Changing a nanobody against a surface-adhesin protein E-like domain

The target was a surface-adhesin protein E-like domain-containing protein from Pseudomonadota, possibly one domain of a larger chain. Its site combined strands, neighboring loops and a short helical stretch, mixing hydrophobic side chains with polar groups and accessible backbone.

Target sequence: MKKLLLTALLCFSINGFAFNWVKVSKNSMGNSYVDVDSIKKRDGLIYCQVLIDNLKSIAGASYSSIGKWKVDCSNEKVVWLSLSSYSKSMGEGKITSATYHSSNLVGLTPNKILYPTLNSPYYNLMKFACDNAK

Starting nanobody: QVQLQESGGGLVQAGGSLRLSCAASGTLYRFNVMGWYRQAPGKEREFVAAIWVDGITNYADSVKGRFTISRDNAKNTVYLQMNSLKPEDTAVYYCAVLELAGSDSFNYFYWGQGTQVTVSS

Predicted starting complex, target first:
Amino acid sequence: MKKLLLTALLCFSINGFAFNWVKVSKNSMGNSYVDVDSIKKRDGLIYCQVLIDNLKSIAGASYSSIGKWKVDCSNEKVVWLSLSSYSKSMGEGKITSATYHSSNLVGLTPNKILYPTLNSPYYNLMKFACDNAK
Amino acid sequence: QVQLQESGGGLVQAGGSLRLSCAASGTLYRFNVMGWYRQAPGKEREFVAAIWVDGITNYADSVKGRFTISRDNAKNTVYLQMNSLKPEDTAVYYCAVLELAGSDSFNYFYWGQGTQVTVSS
């Protein structure tokens, strides 16, 4: 009983599948994490999930967001595959917005492409994912 | 640099209507969240309404049923239709936009300069 609750608090919820969030970067608005168990290498690219955990609500309703990344480590390129916002910290609560289907964007923009600047919060997330890929 | 231009404020009698507009310029990005906040004299800035890029909306309880937010993603413009205005709606209304997935970091918040709304009895 106590061991299961402790495990759920440290690694994932009692009722959920495993997330293993490791804090990697921050800014004045909050902290960001990589799910180290989500890091997968396919065809020379890295896929992972990232979490943004906010100190204050966004738009009166959202305290965190989870996104899926595709990373080209050699070109230092990141693609947002999806982004969902949540009503509670650390991806908990209900979804308050779901944009992981980029077809909802005006102009039919498929995905957001980034080339993060050295030492920026997103660069540090990208570097962590690349360094920890198997 | 992102710039926000609000318009549509003014003086109106209680029960009247106003429509606020805010156009964002200086970028081609579609903002994840566009919205409105307001600040009355001597009070903290408070949330009014927001609309996500996918069209989901959220409203403060005090404005539900009276205010309607909408956006035109092609023009990077957000609108606030304010109906059945009350004296307690008197405030400076600020346009706000948020890019959750900015180029180097998260939660880039941009603010307009504000437009005065005054509702007389």

Residues are numbered sequentially along each chain, not by an antibody scheme. Nothing was tested in the laboratory, so all structures and binding effects here are computed predictions. At the start, the binder's CDR2 and nearby framework met the target's loop around Ala59, while CDR3 reached the target's Asn27, Trp80 and Tyr122. Each round changed the template, meaning the best design so far.

Round 1 tried L100R in CDR3, and the predicted effect was negative. The binder's Leu100 had packed against the target's Leu83 and hydrogen-bonded through its backbone to Tyr122. With arginine, the complex could not be modelled reliably. A long, charged side chain probably suited this hydrophobic contact poorly.

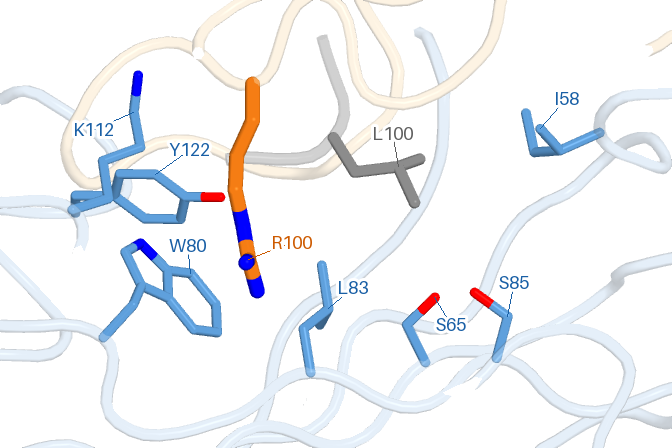
L100R laid onto the earlier design's pose near the target's Trp80, Leu83 and Tyr122, with the old side chain gray, the new one orange and target residues blue. The close-ups each come from a single predicted structure, whose polar contacts are dashed; the text goes by what most predictions agree on, which may be fewer bonds.

In round 2, G102V in CDR3 scored below the template. The binder's Gly102 had only grazed the target's Leu114 and Tyr122, yet valine left the binding pose uncertain. Glycine takes little room and permits unusual backbone angles, and the loop may have needed either property.

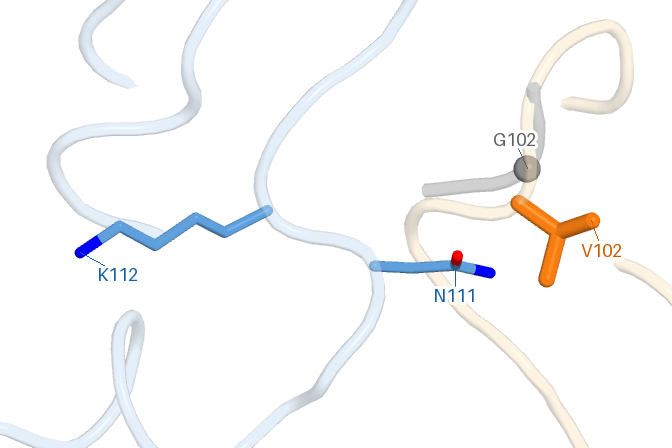
G102V with the target's Asn111 and Lys112.

Round 3 made R30Y in CDR1, which was predicted to be advantageous. The binder's Arg30 had made no lasting contact, whereas tyrosine packed against the target's Thr99 and Leu105 and formed a backbone-to-backbone hydrogen bond with Thr109. The binder's Leu28 and Tyr29 also engaged the target's Leu108 and Thr109, although Leu100 lost its bond to the target's Tyr122. The aromatic ring apparently helped seat CDR1 against this partly hydrophobic loop. R30Y entered the template.

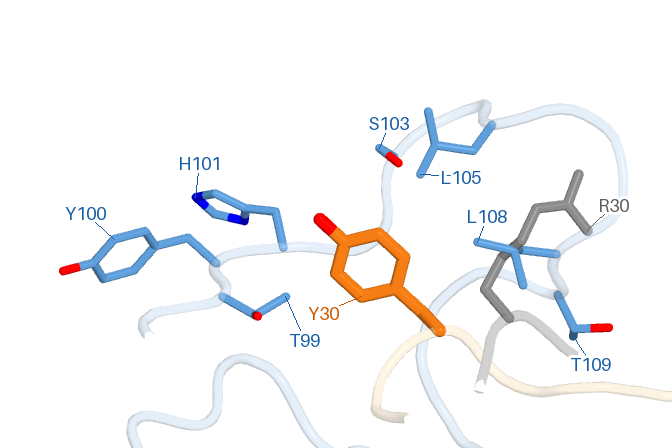
R30Y, with the old binder laid onto the new pose, near the target's Thr99, Leu105, Leu108 and Thr109.

F106R, the CDR3 change in round 4, was computed to be unfavorable. The binder's Phe106 had nestled among the target's Asn27, Gly30, Asn31, Ser32, Ile52 and Tyr122, with a backbone hydrogen bond to Asn27. Arginine packed only against the target's Ser120, and several CDR1 contacts disappeared. The pocket seemed to prefer a flat, nonpolar ring.

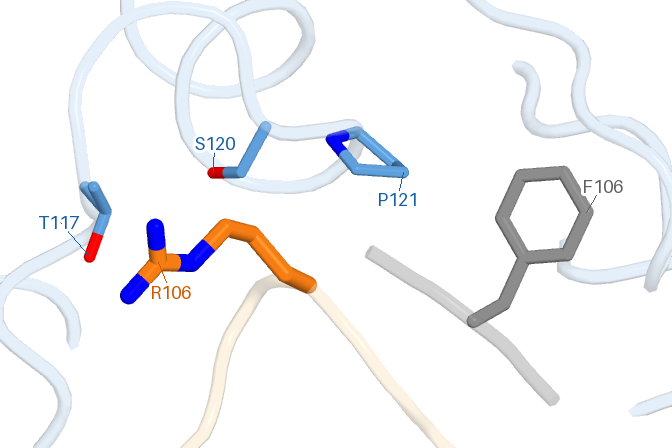
F106R, with the old binder laid onto the new pose, near the target's Thr117, Ser120 and Pro121.

Round 5 tested S105A in CDR3, with a negative predicted effect. The binder's Ser105 had hydrogen-bonded to the target's Asn27 and rested against Pro121. Alanine kept only the backbone bond to the target's Tyr122, and CDR1 lost contacts with Leu108 and Thr109. Since alanine is serine without the hydroxyl, that polar group probably mattered.

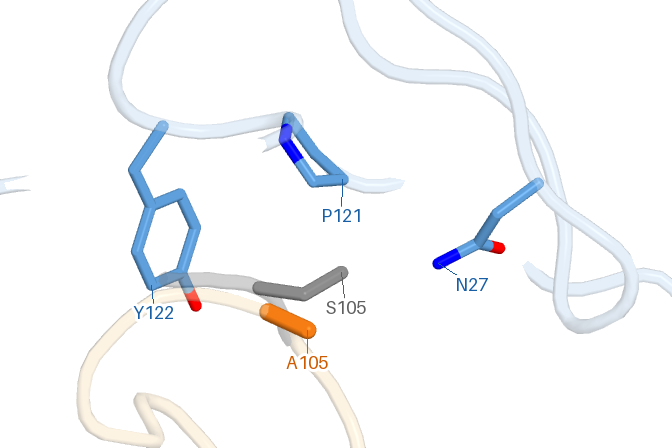
S105A with the target's Asn27, Pro121 and Tyr122.

In round 6, F31L in CDR1 scored below the template. The binder's Phe31 had covered the target's Trp80, Ser82, Leu83 and Thr99, and leucine kept all but Ser82. The binder's Tyr30 picked up the target's Lys112, but Asp54 lost its hydrogen bond to the target's Ser97. Hydrophobicity alone seemed insufficient on these strands, which the broader ring may have fitted better.

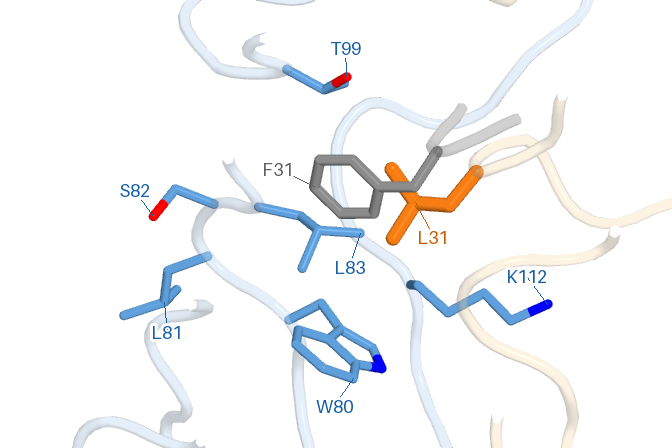
F31L with the target's Trp80, Ser82, Leu83 and Thr99.

Round 7 placed G102D in CDR3 and was predicted to be severely damaging. The binder's glycine had lain lightly against the target's Lys112, Leu114 and Tyr122. Aspartate might have paired with that lysine, but no dependable pose emerged. Together with valine, it suggested that this position had little tolerance for a side chain, whether nonpolar or charged.

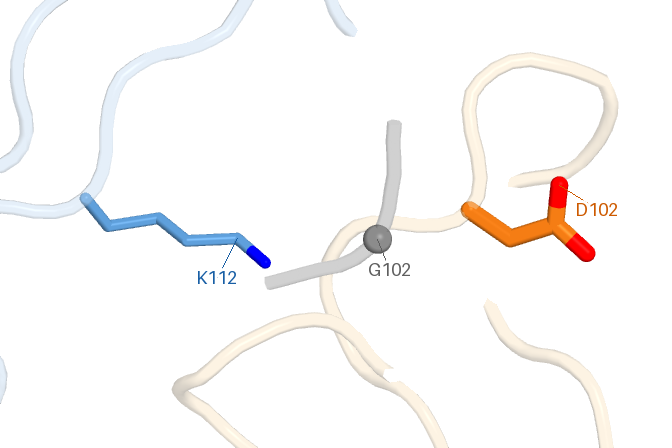
G102D with the target's Lys112.

For D54M in CDR2, tried in round 8, the predicted effect was strongly negative. The binder's Asp54 had hydrogen-bonded to the target's Ser97 and the backbone of Ala98. The methionine variant could not be placed with confidence. Losing those bonds, or forcing a longer nonpolar chain against polar groups, could have been responsible.

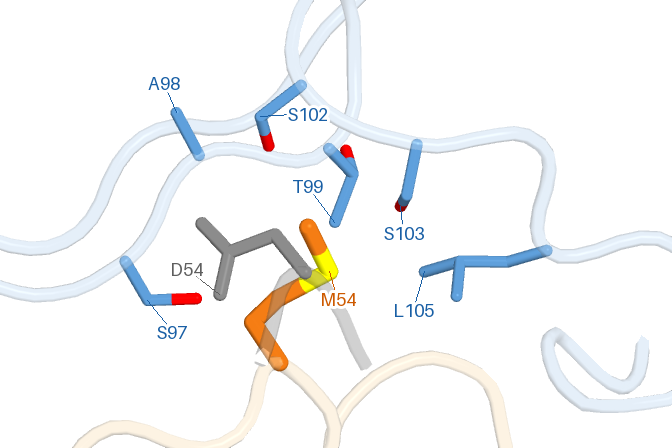
D54M with the target's Ser97, Ala98 and Thr99.

Round 9 introduced T27V in CDR1, computed to be unfavorable. The binder's Thr27 had just brushed the target's Thr109, and valine made no persistent contact. The binder's Leu28 lost its hold on the target's Leu108 and Thr109, despite new packing by Tyr30 and Ile56. So faint an original contact explained little, though the hydroxyl may have helped shape CDR1.

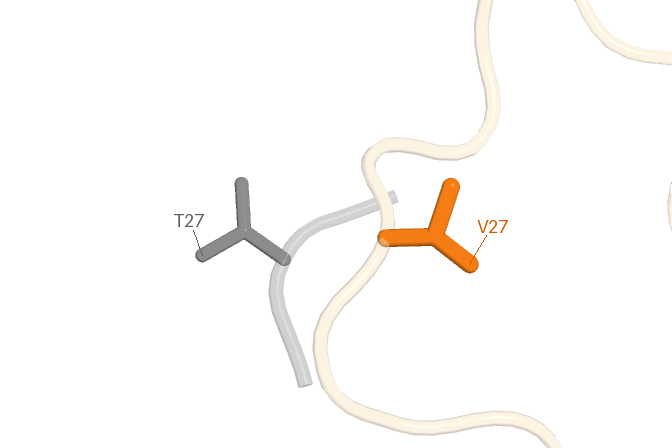
T27V, with the old binder laid onto the new pose and no target residue close enough to draw.

Round 10 combined I56N/A101T, in CDR2 and CDR3, and the pair was predicted to be tolerated, scoring about level with the template. The binder's Asn56 replaced isoleucine's packing on the target's Thr96 with a hydrogen bond to its backbone, while Thr101 packed on the target's Trp80 as alanine had. The binder's Leu100 regained its bond to the target's Tyr122, but Leu28 and Tyr29 lost contacts. Gains and losses may have cancelled, and neither change was kept.

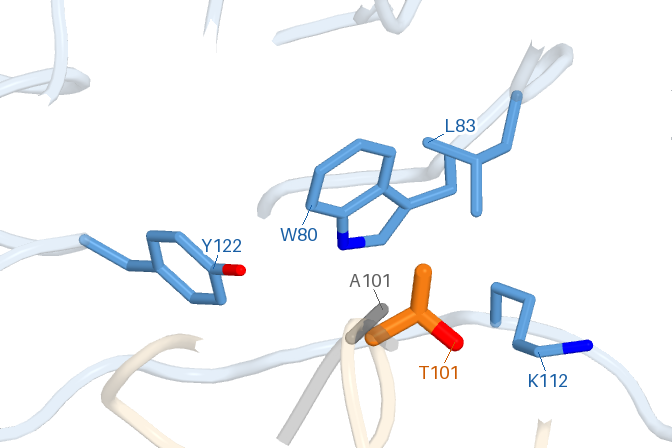
A101T with the target's Trp80, Leu83 and Tyr122.

In round 11, the CDR3 pair L98T/E99W scored below the template. The binder's Leu98 had packed against the target's Ile58, a contact the shorter, more polar threonine did not hold. The binder's Glu99 had been marginally in touch with the target's Lys112, whereas tryptophan packed on Pro110. CDR1 contacts were also reshuffled, and the cost could not be assigned to either change.

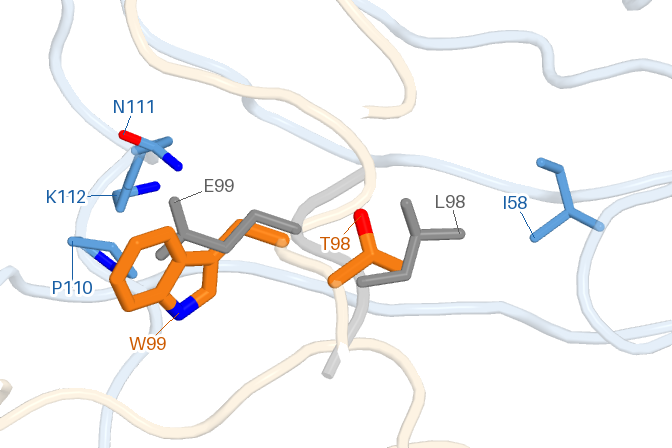
L98T/E99W with the target's Ile58, Pro110 and Lys112.

Round 12 made N58L in CDR2, which was computed to be highly unfavorable. The binder's Asn58 had hydrogen-bonded to the backbone of the target's Ala59 and packed on Ala61. No credible pose was found with leucine. Although similar in size, leucine lacks the amide, so it probably left that backbone without a partner.

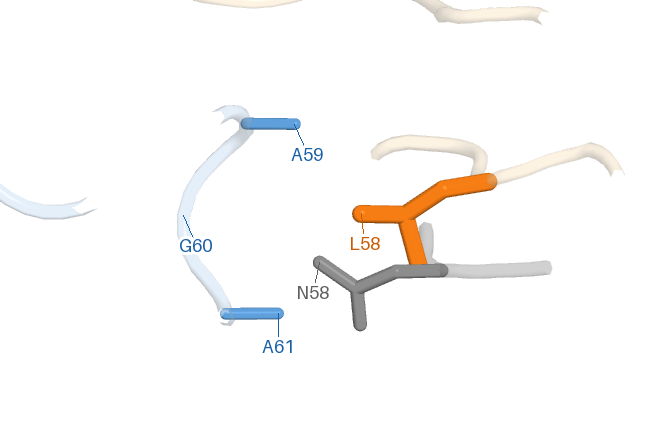
N58L with the target's Ala59, Gly60 and Ala61.

F31W/F106H changed CDR1 and CDR3 together in round 13, and the predicted effect was sharply negative. The binder's Phe31 had lain on the target's Trp80 patch and Phe106 in the pocket by Ile52, but the variant had no well-defined pose. Tryptophan may have been too bulky, or histidine too polar, and this round could not distinguish the two.

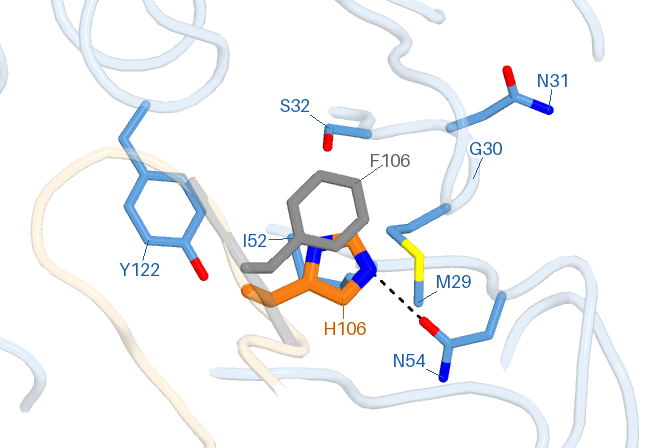
F106H with the target's Gly30, Asn31, Ser32, Ile52 and Tyr122.

Round 14 paired T27N/S105V, in CDR1 and CDR3, and was predicted to be damaging. The binder's new Asn27 lost threonine's faint contact with the target's Thr109. Valine at binder position 105 only skimmed the target's Asn27 and Tyr122, giving up serine's hydrogen bonds and its packing on Pro121. This agreed with a need for the serine hydroxyl, though either change could have contributed.

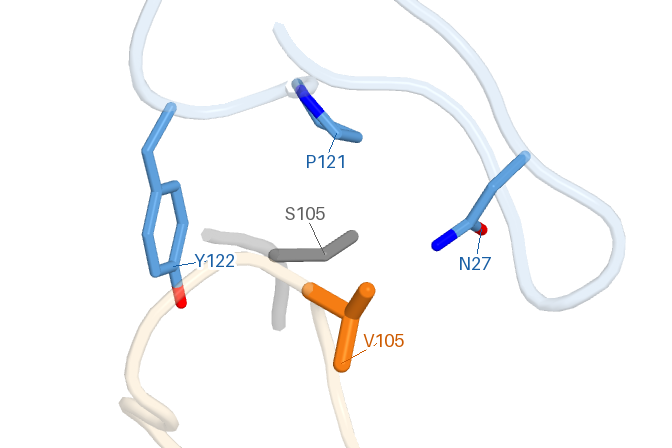
S105V with the target's Asn27, Pro121 and Tyr122.

In round 15, V53P/L98I, in CDR2 and CDR3, scored above the template. The binder's Val53 had hardly reached the target's Leu105 and Leu108, whereas proline packed against both. The binder's Ile98 preserved the contact with the target's Ile58. The binder's Trp52 replaced Asp54 in hydrogen-bonding to the target's Ser97, so that aspartate bond was evidently dispensable. Proline's compact, rigid ring plausibly suited the leucines, but neither change was tested alone. Both joined the template.

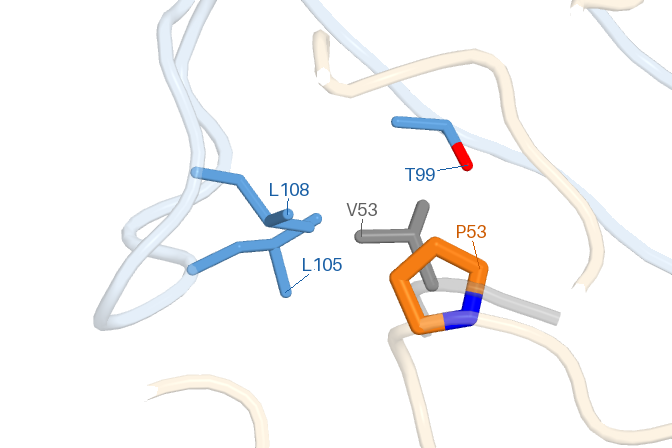
V53P with the target's Thr99, Leu105 and Leu108.

Round 16 tried A101T by itself in CDR3, and the predicted effect was positive. The binder's Thr101 retained alanine's packing on the target's Trp80 and added a backbone hydrogen bond to Tyr122. Because that bond came from the backbone, the branched side chain probably helped by positioning the loop. Its level showing in round 10 may have reflected the accompanying I56N or the earlier template. A101T was carried forward.

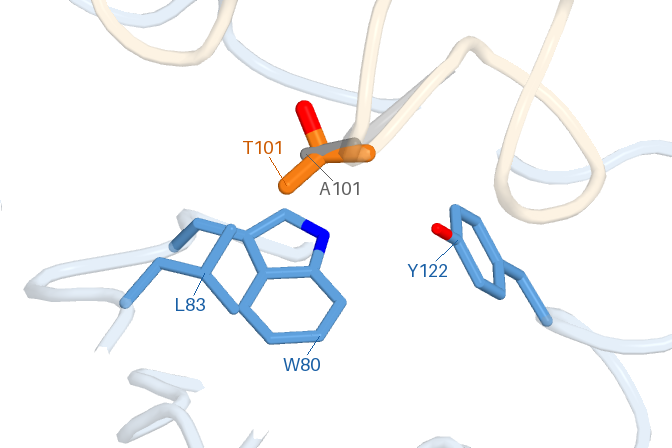
A101T with the target's Trp80, Leu83 and Tyr122.

E99Y, made in CDR3 in round 17, was computed to be unfavorable. In this template the binder's Glu99 formed a salt bridge with the target's Lys112. Tyrosine found no stable partner, and the binder's Thr101 lost its bond to the target's Tyr122. The negative charge therefore seemed more useful here than a ring.

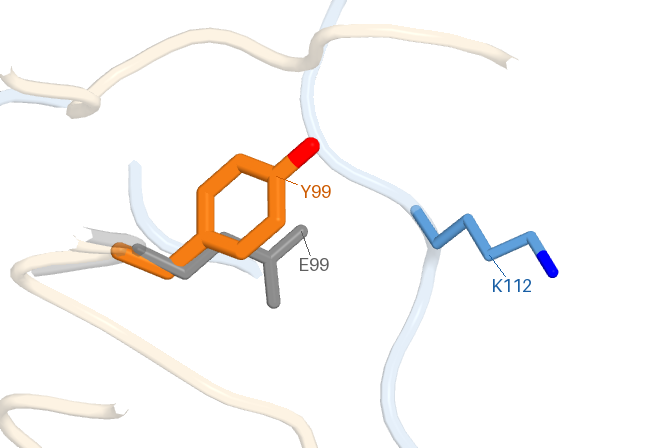
E99Y with the target's Lys112.

The best design overall came from round 16 and carried R30Y/V53P/L98I/A101T. It scored far above the starting nanobody, and its interface was predicted with confidence.

Final nanobody: QVQLQESGGGLVQAGGSLRLSCAASGTLYYFNVMGWYRQAPGKEREFVAAIWPDGITNYADSVKGRFTISRDNAKNTVYLQMNSLKPEDTAVYYCAVIELTGSDSFNYFYWGQGTQVTVSS

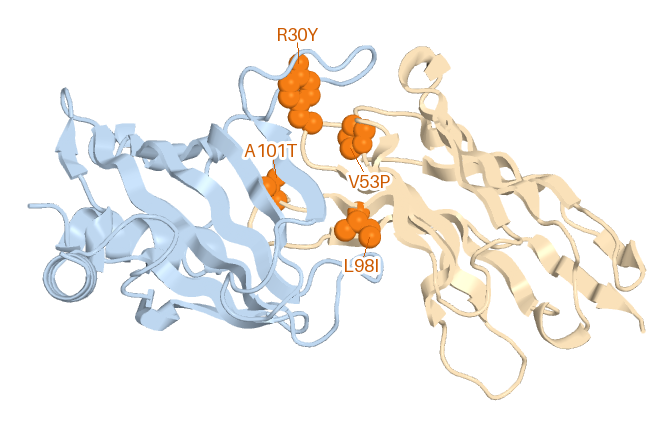
The whole final complex, with the target pale blue, the binder pale orange and the side chains that differ from the start as orange spheres.

Against this target, the predictions favored well-fitted nonpolar and aromatic side chains on several patches. The binder's Phe106 filled the pocket by the target's Ile52 and Tyr122, while Phe31, Leu100 and Thr101 covered the target's Trp80 and Leu83. The binder's Tyr30 and Pro53 met the target's Leu105 and Leu108, and Ile98 met the target's Ile58, although the benefit of Pro53 and Ile98 was seen only jointly.

The predictions also favored specific polar partners: an amide at binder position 58 for the target's Ala59 backbone, a hydroxyl at 105 for the target's Asn27, and an acid at 99 for the target's Lys112. They supported keeping the binder's Thr27, Asp54 and Gly102. They argued against arginine at the binder's hydrophobic positions 100 and 106, against replacing either key phenylalanine, and against trading hydrogen-bonding side chains for purely hydrophobic ones.